User: The target is a DUF433 domain-containing protein from Pseudomonadota, possibly a single domain of it, and the binder is a nanobody.

Target: MTDWTTCAAVERNPRKISGAWAFTGTRVPVYALFENLESGATVSDFLEWYPEVQDWQVMAVLKHEAEYFKTPDGE

Starting binder: EVQLVESGGGLVQAGGSLRLSCAASGFTSNFLIDGWYRQAPGKQRVVVAMILLGDITEYPDSVKGRFTISRDNAKNTVYLQMNSLKPEDTAVYYCAKLSLSYDGKKHWGQGTQVTVSS

A model of the two together, with the target as the first chain:
């Protein structure tokens, strides 16, 4: 499971969204990005649907996942 | 249950080409990330190709320009085209796939042997 504590583009507040990781300064959970992308939406689609989320935040999240993927010890 | 099956490995002379395939079963959604790794005897398993949704690809310098990853979402299959093969490319090649909306885990195939003779 990805460790989001080192990703500046996201934050977690126990009292918001049941403690889910969200894009910093928003109430948009990071999982919304992944659910939309894995269902066929584009990054441009996502940014239009969630205008409070900035492009750099999406890119940072995707880069963070790419680094996680490259480690062979992931389960 | 998700199962990944690699195919297309074998013995090839240096300078030759092979195309590896990795098909997923037991899962119907798209994966966020697909990739290929290799492990030579006595070495760590290392990534040699990666593709994200939106067709963003990444390769280490050792294979850049020779290896190409591609994906067929309709078949839930990822490919690795390997050209200009060198003896140093000899390894067991593994595919891996990651979905965060499904289970958040990286799924691995069993591996396929590629042997490049001089």
């Amino acid at each position: 499971m990805t460790d989001w504590t080192t990703c500046a583009a996201v934050e977690r507040n126990p009292r918001k969204i049941s403690g889910a990781w969200a894009f910093t300064g928003t109430r948009v959970p990071v999982y919304a990005l992944f659910e939309n992308l894995e269902s066929g939406a584009t990054v441009s689609d996502f940014l239009e649907w969630y205008p409070e989320v900035q492009d750099w935040q999406v890119m940072a999240v995707l880069k963070h996942e790419a680094e996680y993927f490259k480690t062979p010890d992931g389960e | 249950e998700v199962q990944l099956v690699e195919s297309g490995g074998g013995l090839v002379q240096a300078g030759g080409s092979l195309r590896l395939s990795c098909a997923a079963s037991g899962f119907t959604s798209n994966f966020l990330i697909d990739g290929w790794y290799r492990q030579a005897p006595g070495k760590q398993r290392v990534v040699v190709a990666m593709i994200l949704l939106g067709d963003i690809t990444e390769y280490p310098d050792s294979v850049k320009g020779r290896f190409t990853i591609s994906r067929d979402n309709a078949k839930n299959t990822v490919y690795l085209q390997m050209n200009s093969l060198k003896p140093e490319d000899t390894a067991v090649y593994y595919c891996a796939k990651l979905s965060l909306s499904y289970d958040g885990k990286k799924h691995w195939g069993q591996g396929t042997q590629v042997t490049v003779s001089s």

Where do they meet?

Model: On a mostly helical surface, where target Phe34, Leu37, Leu62, Ala66 and Phe69 lie among charged Glu38, Glu65 and Lys70. Every structure and effect here is computed, with no experimental confirmation. Numbering is sequential along each chain and follows no antibody scheme. Each step changes the reference, meaning the best binder so far.

User: Assume Asp34Glu were introduced. Is binding predicted to drop?

Model: No, it's predicted to rise, and this variant becomes the reference. Either side chain at this CDR1 position only grazes target Phe69. Glutamate keeps the charge and adds length, but the contacts don't explain the gain.

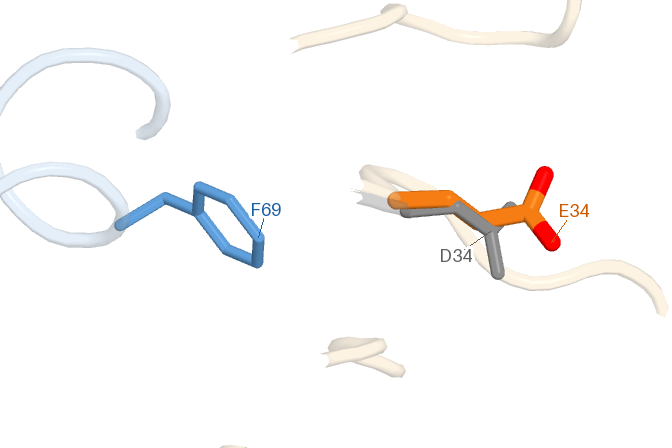
Asp34Glu beside target Phe69, with the old side chain gray, the new one orange and target residues blue. These views use one predicted model apiece and draw its polar contacts as dashes; the text follows the consensus of the predictions, so the two can differ.

User: Ile33Val + Glu34Asp would impair recognition of the target. True?

Model: Not true; predicted recognition stays steady, and the reference is unchanged. In CDR1, the smaller valine keeps target Ala66 and Phe69 but loses Glu65, while position 34 stays peripheral. Binder Tyr102 gains packing on target Trp4 and Val30, which may help offset the losses.

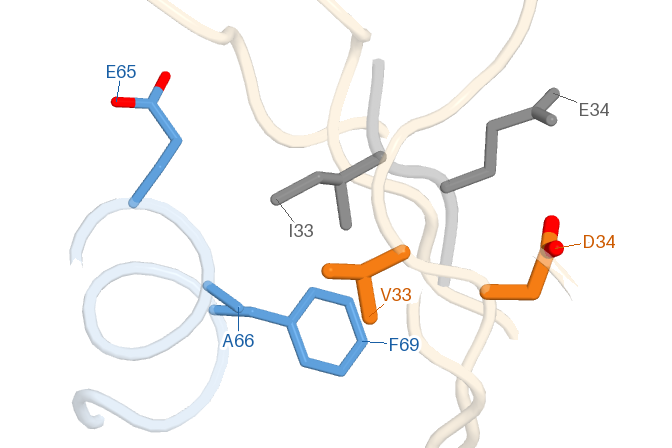
Ile33Val + Glu34Asp with target Glu65, Ala66 and Phe69.

User: Would the Leu32Asn variant outcompete the reference?

Model: No, it is predicted to lose. Leucine in CDR1 rests against target Phe34, Glu38 and Glu65, whereas asparagine finds no lasting contact. A short polar amide probably covers the aromatic ring poorly.

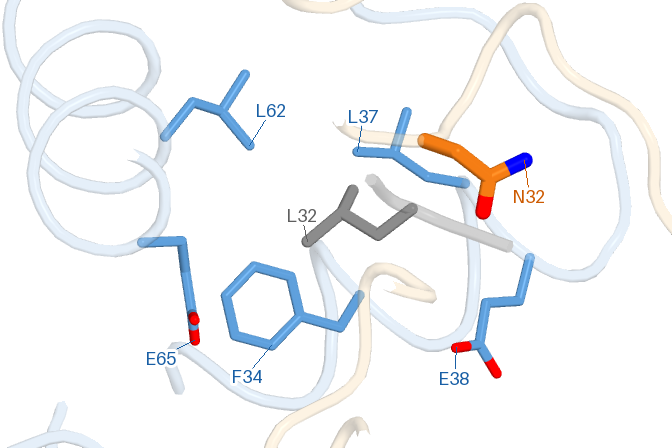
Leu32Asn with target Phe34, Leu37, Glu38, Leu62 and Glu65.

User: What's your best estimate: does Leu52Trp + Glu58Ala strengthen, weaken or preserve binding?

Model: Weakens, by the computed estimate. In CDR2, tryptophan packs against target Leu62 and Ala66, where leucine only skimmed Leu62, but alanine gives up the salt bridge to target Lys70. That loss may outweigh the added packing, though the two effects aren't separated.

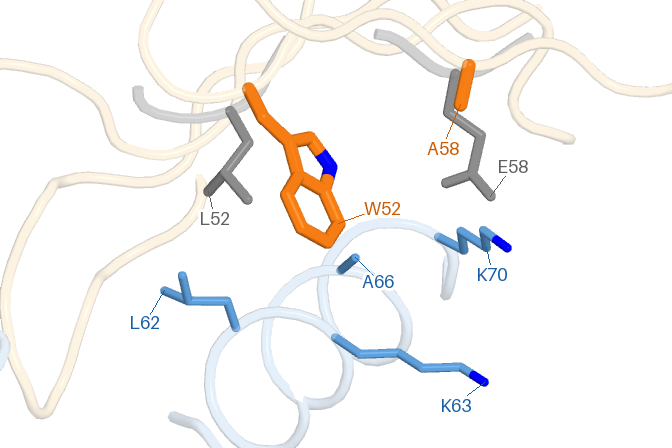
Leu52Trp + Glu58Ala with target Leu62, Lys63, Ala66 and Lys70.

User: What's Glu34Asp + Met50Ser likely to do to binding?

Model: Likely diminish it, according to the prediction. Methionine in CDR2 spans target Ala66, Phe69 and Lys70, while little serine reaches only Phe69. Reduced nonpolar coverage is a plausible cause, but Asp34, still marginal to the interface, may also contribute.

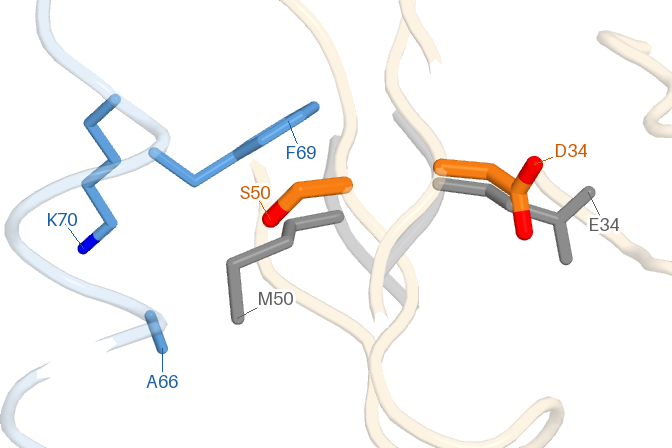
Glu34Asp + Met50Ser with target Ala66, Phe69 and Lys70.

User: After Leu32Asn + Lys106Arg, how well does this binder bind?

Model: Probably less well than before, as modelled. Arginine in CDR3 keeps lysine's hydrogen bonds to the backbone of target Phe69 and Thr71 and its salt bridge to Asp73, and adds packing on Pro72. Asparagine touches target Phe34 and Glu38 this time, but binder Asn30 and Leu100 lose backbone hydrogen bonds to that glutamate. Leu32Asn is unfavorable alone, so it is the likelier cause.

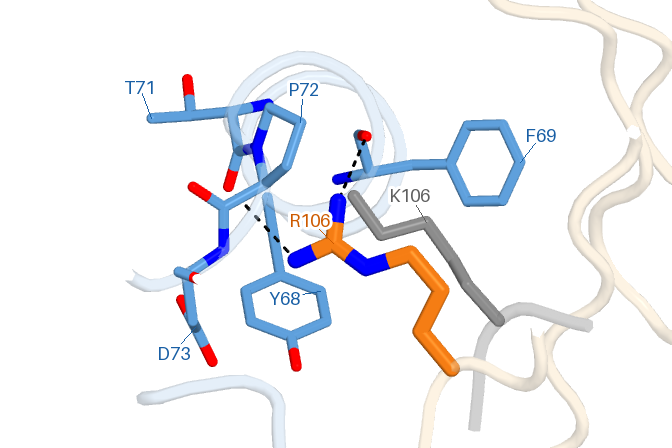
Lys106Arg with target Tyr68, Phe69, Thr71, Pro72 and Asp73.

User: Assume Lys105Asn were introduced. Is binding predicted to drop?

Model: No, it's predicted to stay level, so the reference stands. Neither residue at this CDR3 position engages the target consistently, which probably explains why removing the charge matters little.

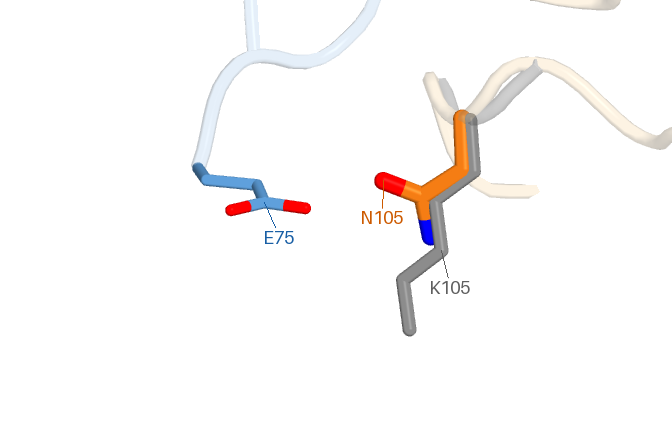
Lys105Asn with target Glu75.

User: Met50Gln + Gly104Trp would impair recognition. True?

Model: True, recognition is predicted to suffer. In the reference, binder Met50 covers target Ala66, Phe69 and Lys70, and Gly104 in CDR3 brushes target Tyr68. The variant cannot be placed reliably, so added polarity at 50 and crowding at 104 are only possibilities.

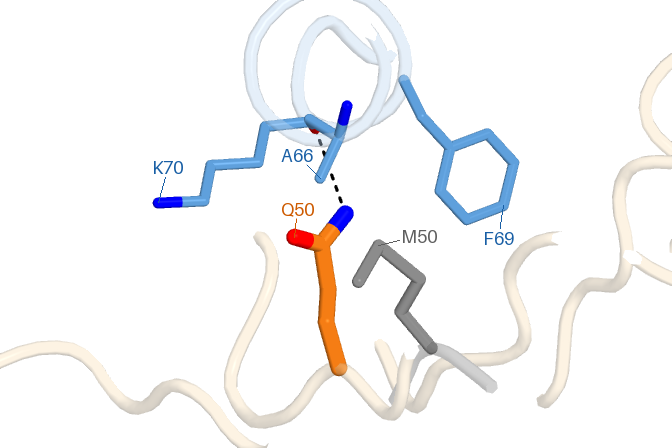
Met50Gln with target Ala66, Phe69 and Lys70.

User: Would Leu98Phe + Gly104Leu outcompete the reference?

Model: No, it would be expected to lose. Leu98 in CDR3 lies against target Tyr68 and Phe69, with binder Gly104 at the edge of that patch. Both replacements add bulk that the loop may not accommodate, but the modelled complex is too uncertain to show new contacts.

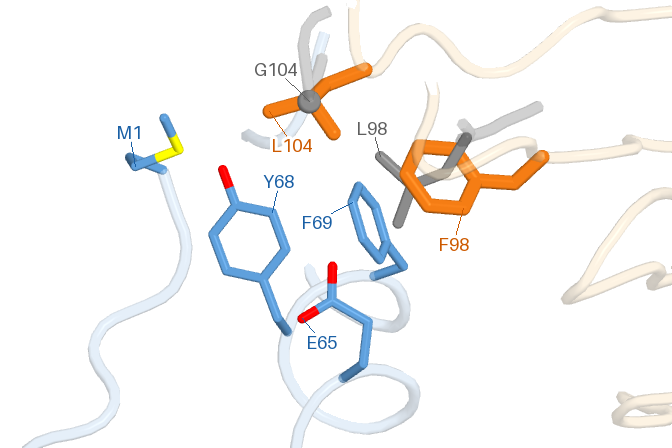
Leu98Phe + Gly104Leu with target Met1, Glu65, Tyr68 and Phe69.

User: What's Leu100Ile likely to do to binding?

Model: The prediction is that it enhances it, and Ile100 enters the reference. Both residues at this CDR3 position contact target Phe34 and Glu65 and hydrogen-bond through their backbone to target Glu38. Different branching may fit better, though the unchanged contacts don't show why.

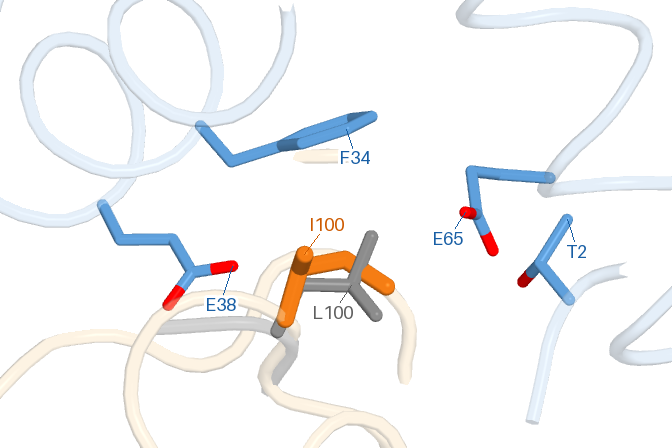
Leu100Ile with target Thr2, Phe34, Glu38 and Glu65.

User: After Ser29Tyr + Met50Trp, how well does it bind?

Model: Less well than before, by prediction. Tyrosine in CDR1 loses serine's faint contact with target Glu38, while tryptophan retains methionine's partners. Elsewhere, binder Asn30 releases target Glu38 and binder Leu32 leaves target Phe34, although other packing appears. The large rings may shift the binder unfavorably, but neither can be singled out.

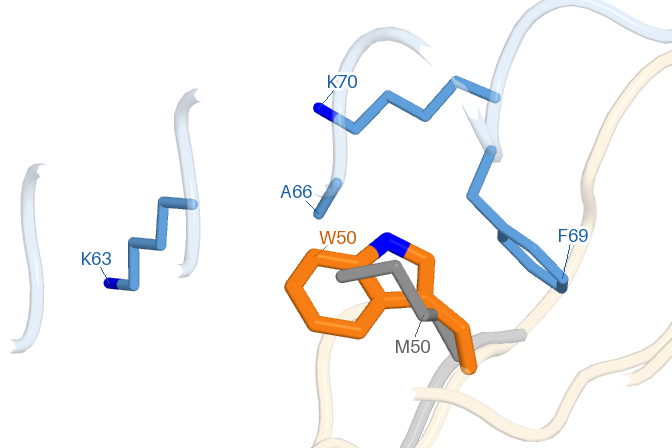
Met50Trp with target Lys63, Ala66, Phe69 and Lys70, the old binder overlaid on the new pose.

User: Assume Glu34Val were introduced. Is binding predicted to drop?

Model: Yes, it's predicted to drop sharply. Glutamate hardly meets target Phe69, yet with valine no dependable bound arrangement emerges. Direct contacts don't explain this; the position may support the binder's own shape.

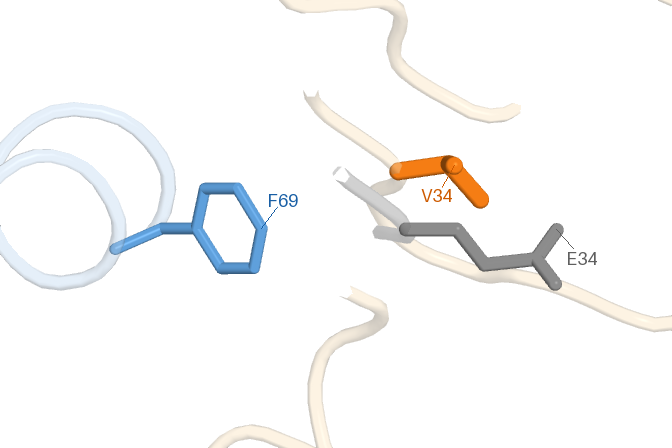
Glu34Val with target Phe69.

User: Leu98Arg + Ile100Val would impair recognition. True?

Model: Not true; recognition is predicted to improve, and both substitutions are carried forward. Arginine gives up target Tyr68, keeps Phe69 and forms a salt bridge with Glu65, a natural fit for a long chain with a positive tip. Position 100 moves from target Phe34 and Glu65 to pack on Leu37 and Glu38, losing its backbone hydrogen bond. Binder Tyr102 also gains a hydrogen bond to target Trp4. The credit belongs to the pair.

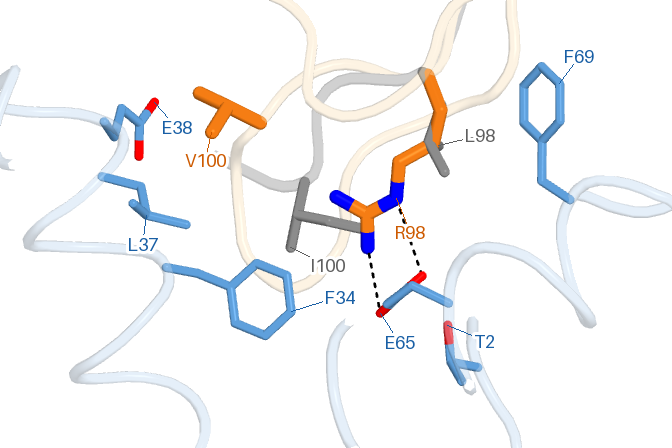
Leu98Arg + Ile100Val with target Phe34, Leu37, Glu38, Glu65 and Phe69, the old binder overlaid on the new pose.

User: Would Leu52Tyr + Lys97Trp outcompete the reference?

Model: No, it is predicted to lose by a wide margin. Tyrosine trades target Leu62 for Ala66, while position 97 in CDR3 scarcely reaches target Phe69 either way. Binder Tyr102 and Asp103 lose target Val30 and Met1, respectively. That suggests a disturbed CDR3, but either substitution could be responsible.

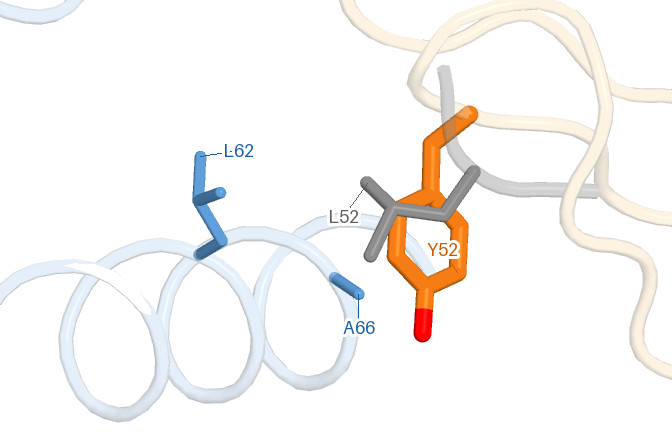
Leu52Tyr with target Leu62 and Ala66.

User: What's your best estimate: does Leu53Ile + Gly54Asn strengthen, weaken or preserve binding?

Model: Strengthens, by the computed estimate, and both join the reference. In CDR2, leucine only skirts target Leu37, Val43 and Leu62, and glycine has no stable partner. Now isoleucine settles on target Leu37 and asparagine on Leu62, while binder Leu32 regains target Phe34. Together they seem to seat the loop more snugly on this nonpolar patch.

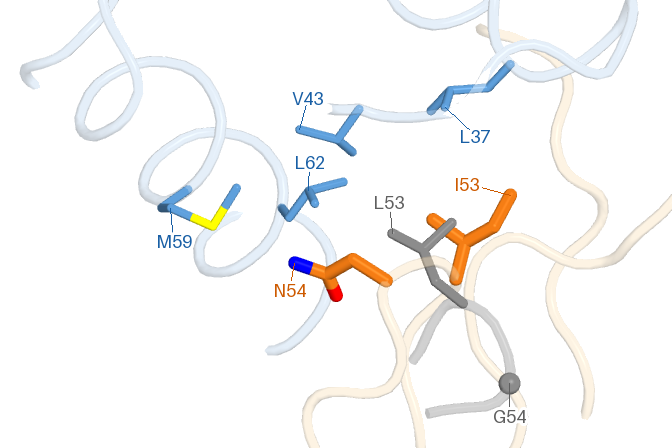
Leu53Ile + Gly54Asn with target Leu37, Val43, Met59 and Leu62.

User: What's Tyr102Ile likely to do to binding?

Model: It is expected to diminish it. This CDR3 tyrosine contacts target Met1, Trp4, Val30, Tyr31 and Phe34, with a hydrogen bond to Trp4. Isoleucine keeps only Tyr31 and Phe34, presumably because it lacks the broad ring and hydroxyl.

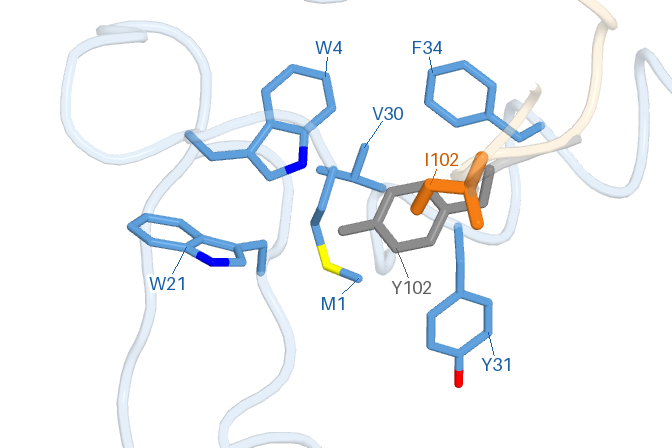
Tyr102Ile with target Met1, Trp4, Trp21, Val30, Tyr31 and Phe34.

User: After Ile33Met + Lys106Leu, how well does it bind?

Model: Probably far less well than before, as modelled. Methionine keeps isoleucine's contacts with target Glu65, Ala66 and Phe69. Leucine leans on target Phe69 and Pro72 but cannot donate lysine's hydrogen bonds to the target backbone. Their loss is the likelier explanation, though neither substitution is isolated.

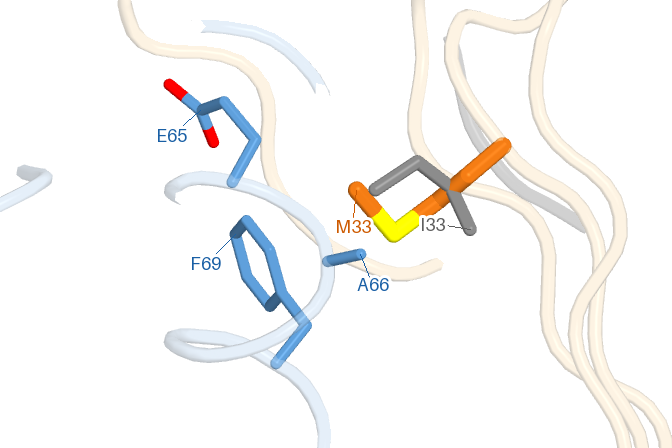
Ile33Met with target Glu65, Ala66 and Phe69.

User: Which variant ranks highest overall?

Model: The one carrying Asp34Glu + Leu53Ile + Gly54Asn + Leu98Arg + Leu100Val relative to the start. It is predicted to bind far better than the starting binder, with a confidently modelled interface.

Its sequence: EVQLVESGGGLVQAGGSLRLSCAASGFTSNFLIEGWYRQAPGKQRVVVAMILINDITEYPDSVKGRFTISRDNAKNTVYLQMNSLKPEDTAVYYCAKRSVSYDGKKHWGQGTQVTVSS

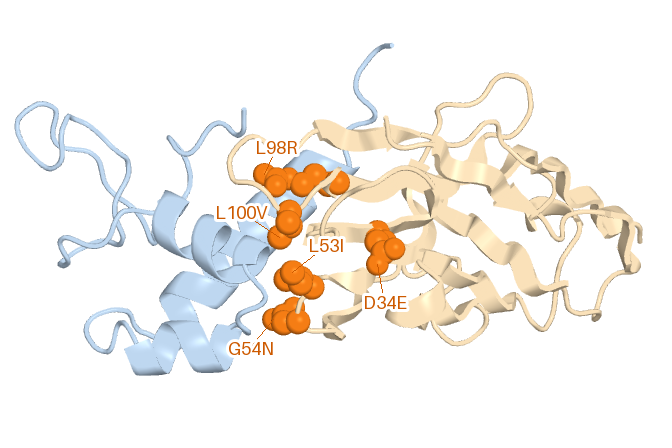
The whole final complex, target pale blue and binder pale orange, with side chains that differ from the start as orange spheres.

User: What does this target want from a binder?

Model: The predictions favor nonpolar coverage of its helices, bordered by specific polar contacts. Binder Ile33, Met50 and framework Tyr37 gather around target Phe69. Aliphatic binder residues Leu32, Leu52, Ile53 and Val100, together with Asn54, cover target Phe34, Leu37 and Leu62. Binder position 102 favors tyrosine, whose ring reaches toward target Trp4.

Among the charges, binder Arg98 pairs with target Glu65, and binder Glu58 with target Lys63 and Lys70. Binder position 106 appears to need a long hydrogen-bond donor for the backbone of target Phe69 and Thr71. Binder position 34 favors glutamate despite minimal contact.

The predictions argue against asparagine at binder position 32, valine at 34 and isoleucine at 102. Less certainly, since these changes come in pairs, they also discourage replacing Met50, removing the charge at 58 or 106, and putting bulkier residues at 52, 97 or 104.